Side-chain changes in a minibinder against a Labilithrix luteola protein

The site on the Lcl C-terminal domain-containing protein of Labilithrix luteola posed a mixed chemical problem: a binder had to cover nonpolar side chains while accommodating nearby charges and backbone groups that would otherwise bond to water. All structures and outcomes described here were predicted by computation, not measured, and real binding may differ.

Target sequence: MMRRTISARLVLLGLVVTLPTLADADADQYVAFNRQDVHITDFHTHLVWDRRVGPVVTFAEATALCAPNARVPTVKELLTLVDETPHPEYDETTGGLVTKMIDRDAFPATPVDAEYWTSSPSSPNYLFTVDFSTGSTATARYNGASLDKRRLRCVRFQK

Starting 84-residue minibinder: MELLVFGPGRRPRKILENGEVTVEEEDDDYDFDPNASGSWGWDDDDPEADFLDRVSLSLLRRAAENDDDPERLREIVEEIFSLL

The two are predicted to dock like this:
Amino acid sequence: MMRRTISARLVLLGLVVTLPTLADADADQYVAFNRQDVHITDFHTHLVWDRRVGPVVTFAEATALCAPNARVPTVKELLTLVDETPHPEYDETTGGLVTKMIDRDAFPATPVDAEYWTSSPSSPNYLFTVDFSTGSTATARYNGASLDKRRLRCVRFQK
Amino acid sequence: MELLVFGPGRRPRKILENGEVTVEEEDDDYDFDPNASGSWGWDDDDPEADFLDRVSLSLLRRAAENDDDPERLREIVEEIFSLL
Repeated sequence: MMRRTISARLVLLGLVVTLPTLADADADQYVAFNRQDVHITDFHTHLVWDRRVGPVVTFAEATALCAPNARVPTVKELLTLVDETPHPEYDETTGGLVTKMIDRDAFPATPVDAEYWTSSPSSPNYLFTVDFSTGSTATARYNGASLDKRRLRCVRFQK
Repeated sequence: MELLVFGPGRRPRKILENGEVTVEEEDDDYDFDPNASGSWGWDDDDPEADFLDRVSLSLLRRAAENDDDPERLREIVEEIFSLL
């Protein structure tokens, strides 16, 4: 009969638990130069984000506000900022408790009173948007009559 | 000069030039003004942005992995700040 030392395996497991470091680099995503820096780098995507959020504007106005050194993100790029863990907080813009699906320390100013522009076409005259209150996508009219207005967060590639 | 490292579900960590690492307190308020600077683009003469452009992913990952080993973290931080 093979004497399996369940006690020895439990001791080995206990020893392993007490030895390993607790660092988890896969959980970290952003780096900023200091708390006042308006730029933040996502070191997984090599994108540099503006930590500020633009006003509620048409898409043409959003592109002009990000230019010349930045741009409106694609839908895939903007979705990388979505934190799947909801973070309820007080929102002075709406005057109530809202959910924000974004890292609040990295992006401390993320109003959710509107969706956010992307440059990604969803259909003729429409672009995808991102809703940080739910982490989902929607659409908005960027061209033609009755233009929609949405918020923006500018991005560029890391040099 | 300092670096802040962020991740979901974690307190930010601050890495100082001298290699010390502290955990940011949740109510360590600085007045981040979302309307400061005015423009929504980068200033061409922003040396802090230029520094972040040169920081390598491997250095940041190694720093995050070693934030509980002060001797190793100091060596990594010195390498990061040497890119200034």

Each step changed the template, meaning the best design up to that point.

Step 1. V5I, W42F and L57Y changed a strand valine touching target Asp28, a loop tryptophan lying against target His39, Val48, Trp49, Ala70 and Arg156, and a helix leucine on target Phe43 and His46. The variant was predicted to bind more strongly and became the template. Binder Phe42 lost the hydrogen bond to target His39 but added packing on Asn69 and Val155, while binder Tyr57 also reached target His44. Broader packing may have helped, although no change was isolated.

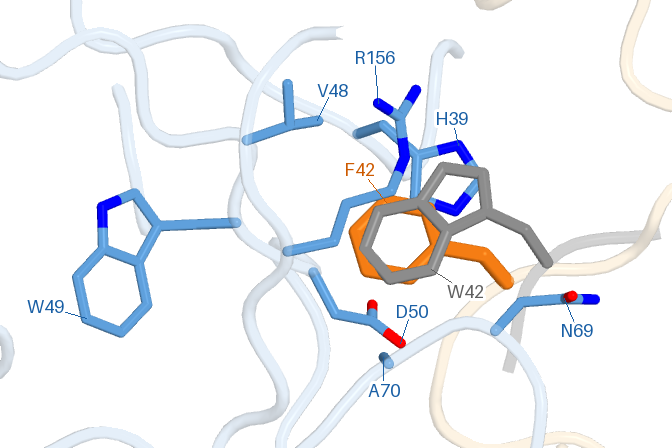
W42F, with the old side chain gray, the new one orange and target residues, including His39, Val48 and Arg156, blue. Here and below, any dashes link polar atoms that lie close in one sampled model; the description keeps to bonds found in a majority of the models.

Step 2. R10A, D31Y, F32Y and F51I replaced an arginine paired with target Asp28, a peripheral aspartate, a loop phenylalanine on target Val38, Arg51, Arg52 and Pro108, and a helix phenylalanine on target Phe33. Together they left predicted affinity about unchanged and were not kept. The salt bridge disappeared and binder Tyr32 covered less of the target, losses perhaps offset by new hydrogen bonds elsewhere.

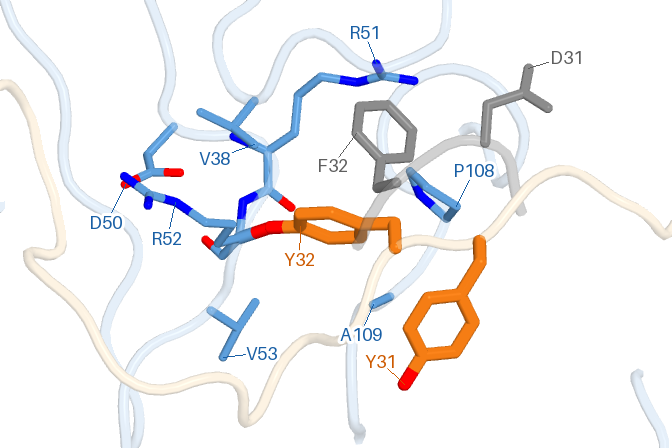
F32Y and D31Y, with target Val38, Arg51, Arg52 and Pro108.

Step 3. L3P, D43E, E65K and F81I altered a first-strand leucine on target Val31 and Phe33, an aspartate grazing target Asn69, a glutamate on target Ala25 and a phenylalanine outside the interface. With these applied, predicted binding fell sharply, and no reliable complex emerged. Proline lacks a backbone amide hydrogen and may have disrupted the strand, though the other changes could have contributed.

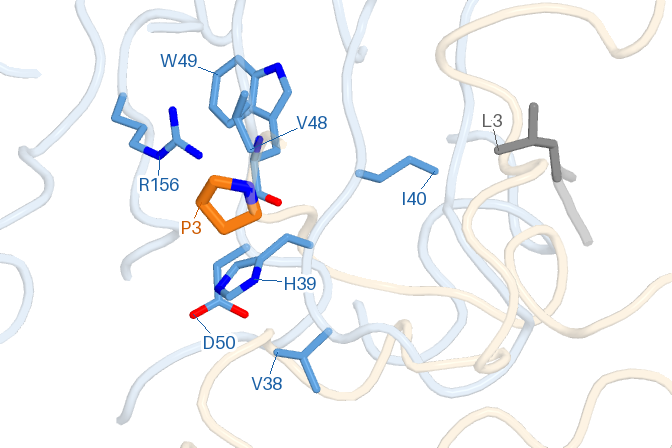
L3P laid onto the earlier design's pose, with target Val38, His39 and Ile40.

Step 4. R10E and E48S replaced the loop arginine paired with target Asp28 and a helix glutamate on target Phe33. Modelled binding was roughly preserved, and the template stood. Binder Glu10 lost the salt bridge, while binder Ser48 gained a possibly compensating hydrogen bond to target Asp37.

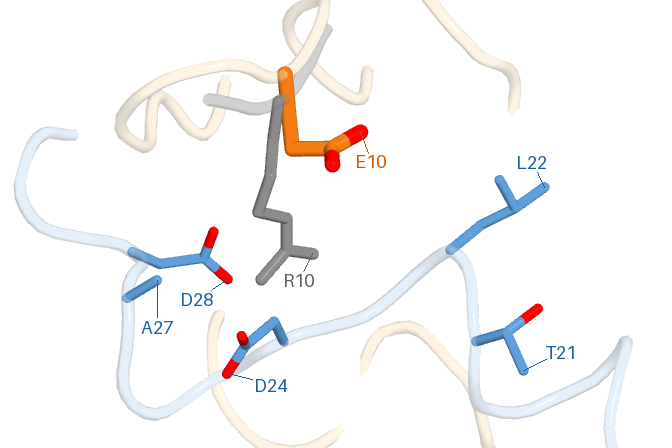
R10E, with target Asp24, Ala27 and Asp28.

Step 5. F6G and D44P replaced a strand phenylalanine that paired with the target backbone and lay against target Tyr30, Ile40, Asp105 and Ala106, and a loop aspartate hydrogen-bonded to target Asn69. The variant was expected to bind far less strongly and could not be placed with confidence. Glycine removed the ring and probably loosened the strand, but the proline may also have strained its loop.

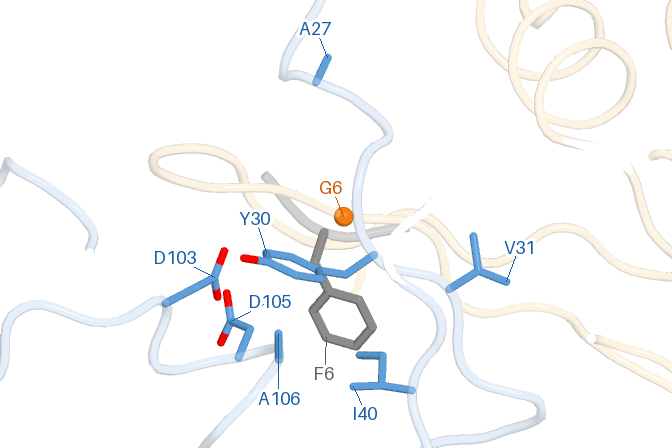
F6G, with target Tyr30, Ile40, Asp105 and Ala106.

Step 6. P8D, I15V and Y57L changed a loop proline skirting target Asp83 and Asp103, a strand isoleucine away from the target, and the tyrosine on target Phe43, His44 and His46. Their effect was to lower predicted affinity, leaving no dependable pose. The new aspartate may have been repelled by the target's carboxylates, but the cause remained unresolved.

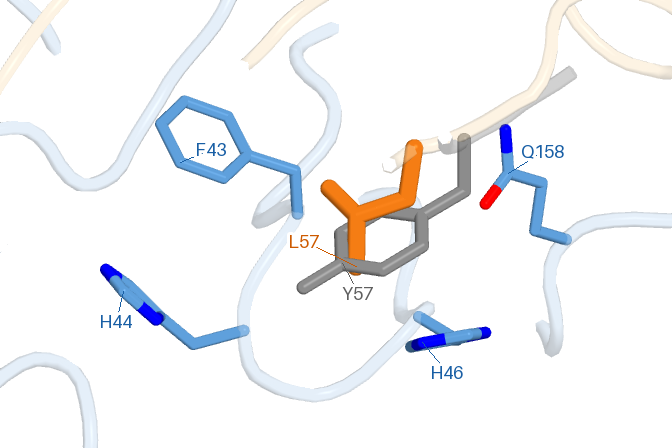
Y57L laid onto the earlier design's pose, with target Phe43, His44 and His46.

Step 7. E24D, D31E, D53K and D67S altered four acidic residues: binder Glu24 and Asp53 paired with target Arg35 and Arg156, respectively, while the others made little or no contact. Computed binding stayed about flat, and the changes were dropped. Binder Asp24 kept its salt bridge, whereas binder Lys53 lost its own but still lay against target Lys159. Repacking of neighbouring binder Leu52 may have compensated.

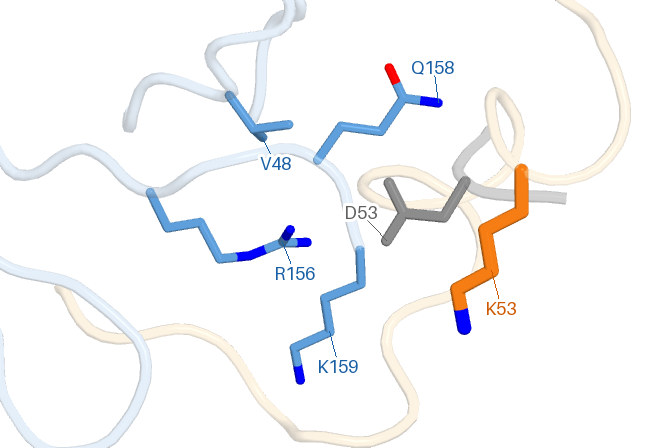
D53K, with target Arg156, Gln158 and Lys159.

Step 8. G7P, D46S, F51L and Y57D replaced a glycine just after the first strand, an aspartate bonded to target His39, a phenylalanine on target Phe33 and the tyrosine on the target's Phe43 patch. Predicted binding was diminished. Binder Asp57 bonded to target His46 but left Phe43 and His44, binder Ser46 made no steady contact, and binder Phe6 lost its backbone bond to target Gln29. Both poorer nonpolar coverage and weaker strand pairing may have contributed.

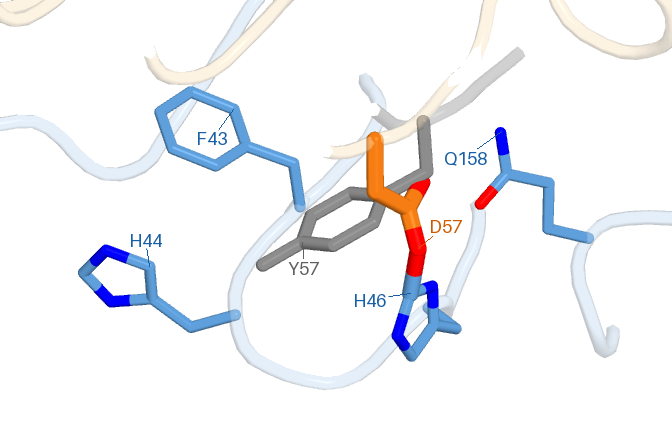
Y57D, with target Phe43, His44 and His46.

Step 9. Y57G and L60I changed the same tyrosine and a leucine on target Val31, both in the second helix. The variant was predicted to bind more strongly and became the template. Binder Gly57 only grazed the target, but Ile60 spanned target Val31 and Phe43, and new hydrogen bonds formed to target Val53 and Gln158. Isoleucine plausibly took over the covering of target Phe43, making the tyrosine dispensable.

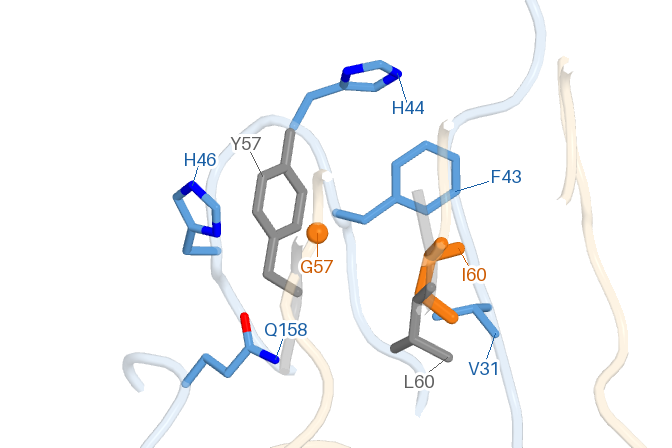
Y57G and L60I, with target Val31, Phe43 and His46.

Step 10. G7Q, R10Y, D53G and I60F replaced the glycine after the first strand, the salt-bridge partners of target Asp28 and Arg156, and the isoleucine on target Val31 and Phe43. The combination lowered computed affinity. Binder Phe60 kept the isoleucine's partners and Gln7 met target Ala27 and Asp28, but both salt bridges vanished. Those losses, or a flexible glycine in the first helix, could explain the decline.

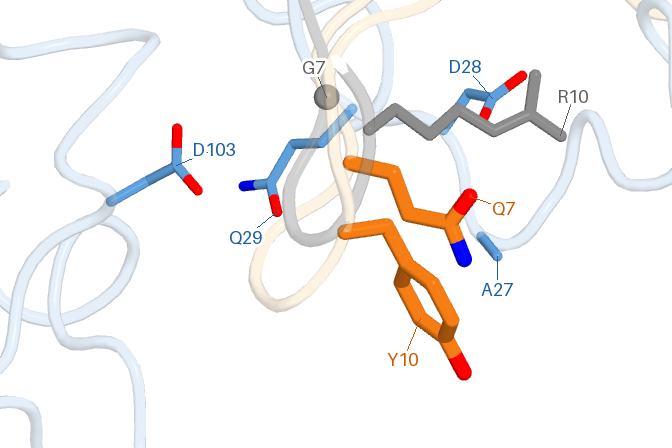
R10Y and G7Q, with target Ala27, Asp28 and Gln29.

Step 11. G7P, E48P and D53N changed the same loop glycine, a helix glutamate touching target Phe33 and Asn34, and the aspartate paired with target Arg156. With these applied, predicted binding went down. Binder Asn53 kept a bond to the backbone of target Lys159 but no salt bridge, and binder Pro48 lost target Asn34. As in step 8, binder Phe6 lost its bond to target Gln29, suggesting that proline at position 7 distorted the strand's end.

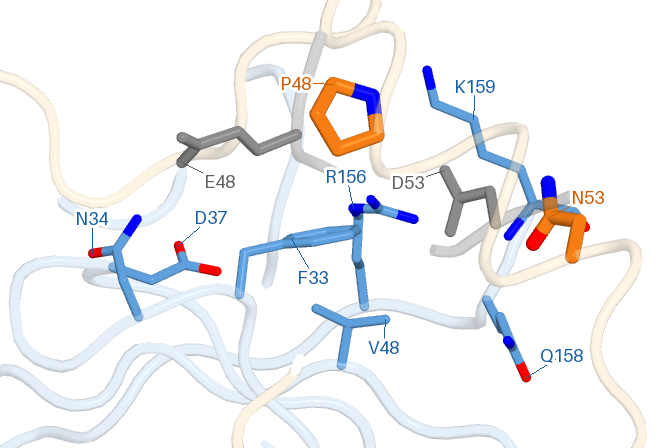
D53N and E48P, with target Phe33, Asn34, Arg156 and Lys159.

Step 12. D28S and F42W replaced a loop aspartate paired with target Arg35 and the phenylalanine among target His39, Val48, Ala70 and Arg156. Modelled binding was about preserved, so the template stayed. Binder Trp42 packed more widely, but the salt bridge and several nearby loop hydrogen bonds were lost. The pocket appeared to accept either ring.

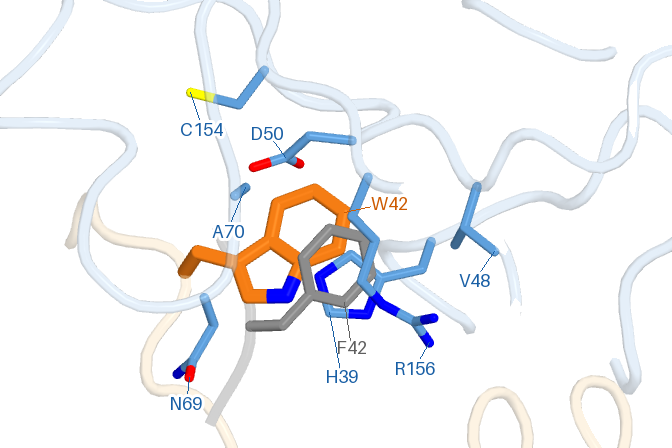
F42W, with target His39, Val48, Cys154 and Arg156.

Step 13. D46Q and D53N neutralised aspartates bonded to target His39 and Arg156, respectively. The variant was expected to bind less strongly. Binder Gln46 made no lasting contact, binder Gly41 also lost its bond to target His39, and binder Asn53 held target Arg156 by a hydrogen bond instead of a salt bridge. Weaker polar anchoring at either site could have been responsible.

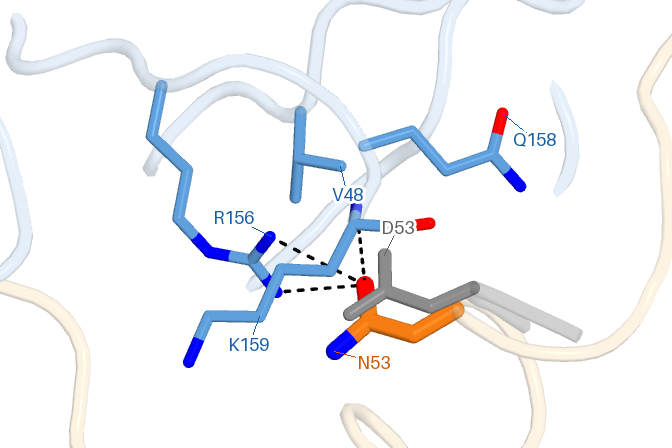
D53N, with target Arg156, Gln158 and Lys159.

Step 14. E24I, E48R, R61M and A64V replaced a glutamate paired with target Arg35, another close to target Asp37, an arginine bonded to target Asp26 and His44, and an alanine grazing target Asp28. Together they raised predicted affinity and were carried forward. Binder Met61 lay on target Phe43 and His44, binder Val64 reached target Asp28, and binder Arg48 kept the bond to target Asn34. Added packing and relief of repulsion near target Asp37 may have outweighed the lost salt bridges.

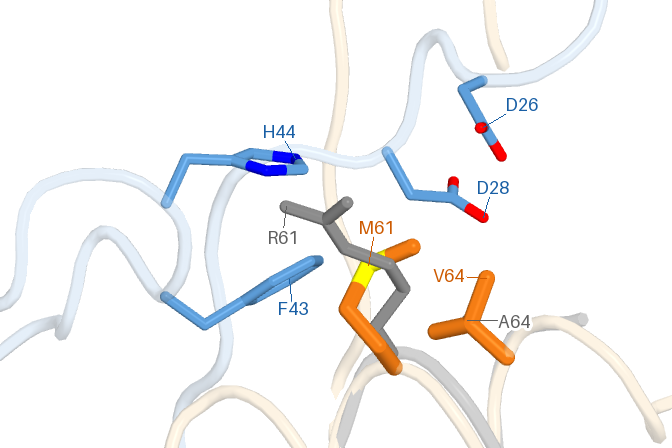
R61M and A64V, with target Asp26, Asp28, Phe43 and His44.

Step 15. F6L and D33E changed the strand phenylalanine on target Tyr30, Ile40, Asp105 and Ala106, and a loop aspartate brushing target Arg52. With both applied, computed binding dropped steeply. Binder Leu6 kept the backbone pairing but no longer reached target Tyr30 or Ile40, while binder Glu33 stayed peripheral. The missing ring was the likelier cause, though it was not tested alone.

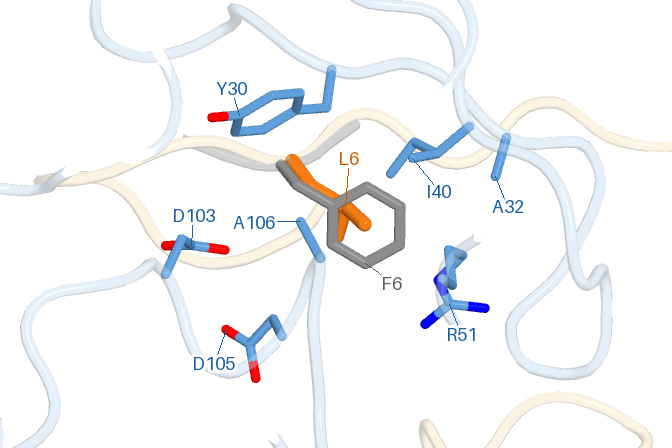
F6L, with target Tyr30, Ile40, Asp105 and Ala106.

Step 16. D53N and V55I replaced the aspartate paired with target Arg156 and a loop valine that touched target Phe33 and bonded through its backbone to target Gln158. Predicted binding was reduced. Binder Asn53 turned from target Arg156 to Gln158, and binder Ile55 moved to target Phe43. Either the lost charge pair or the shifted loop may have been costly.

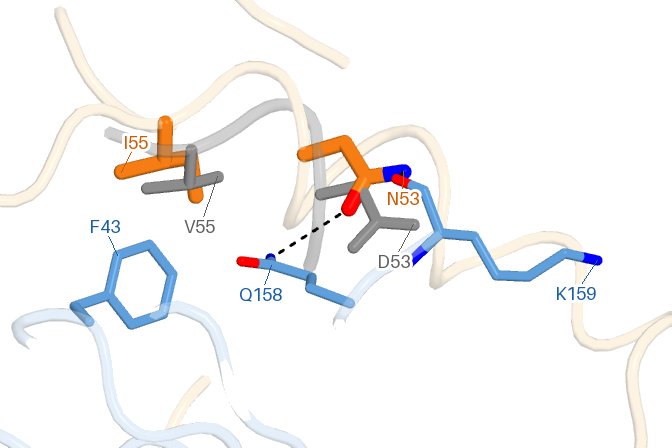
D53N and V55I, with the old binder laid onto the new pose beside target Phe43, Gln158 and Lys159.

Step 17. R48P and M61R changed the helix arginine bonded to target Asn34 and the methionine on target Phe43 and His44. The variant was predicted to bind less strongly. Binder Pro48 made no steady contact, binder Arg61 retained only target Phe43, and backbone bonds to target Arg35 were lost. Proline may have disturbed its helix, or arginine may have suited the aromatic patch less well.

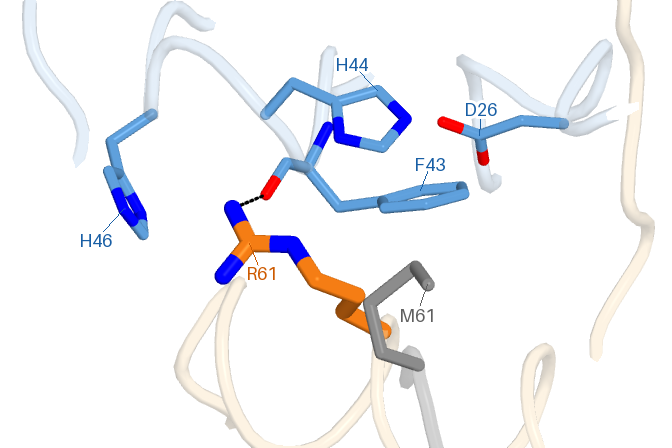
M61R, with target Asp26, Phe43, His44 and His46.

Step 18. K14R, R48P and M61R repeated those changes near target Asn34 and Phe43 and also replaced a strand lysine with no steady target contact. The set lowered modelled affinity. Binder Arg61 now bonded to target His44, but binder Pro48 remained detached and Arg14 sat near the like charge of target Arg35. The added change evidently did not rescue the pair.

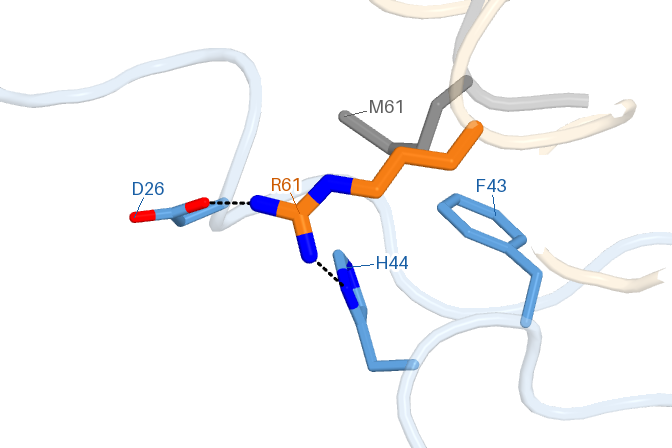
M61R, with target Asp26, Phe43 and His44.

The best design came from step 14 and was predicted to bind far better than the start, with a confidently modelled interface. It carried V5I, E24I, W42F, E48R, L57G, L60I, R61M and A64V.

Final sequence: MELLIFGPGRRPRKILENGEVTVIEEDDDYDFDPNASGSWGFDDDDPRADFLDRVSGSLIMRAVENDDDPERLREIVEEIFSLL

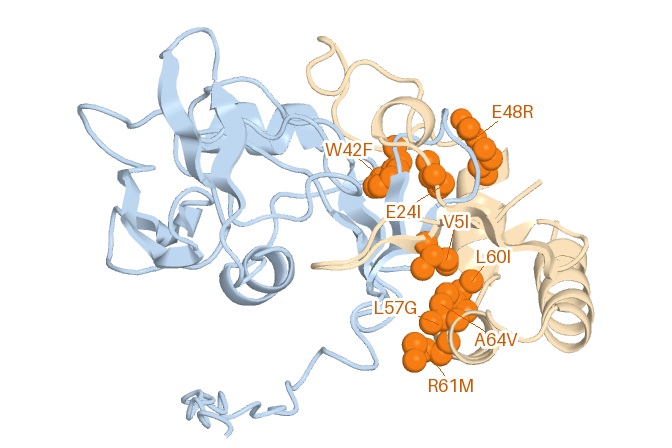
The final complex, with the target pale blue, the binder pale orange and side chains that differ from the start as orange spheres.

Because changes came in groups, the target's preferences remained inferences. The predictions favored a binder strand paired with the target backbone through Leu4 and Phe6, with an aromatic ring at position 6 reaching target Tyr30 and Ile40. Binder Phe32 and Trp40 supplied further aromatic packing around target Arg52, and position 42 accepted phenylalanine or tryptophan. Nonpolar side chains were favored over target Val31, Phe33 and Phe43, supplied by binder Leu3, Phe51, Leu52, Val55, Ile60 and Met61.

Among polar positions, the predictions favored binder Asp53 facing target Arg156, although one lysine variant held level, and arginine at binder position 48 near target Asn34. The salt bridges of binder Arg10 and Glu24 appeared expendable. The poorer designs suggested avoiding a smaller side chain at binder position 6, proline at 3, 7 or 48, asparagine or glycine at 53, and aspartate at 57.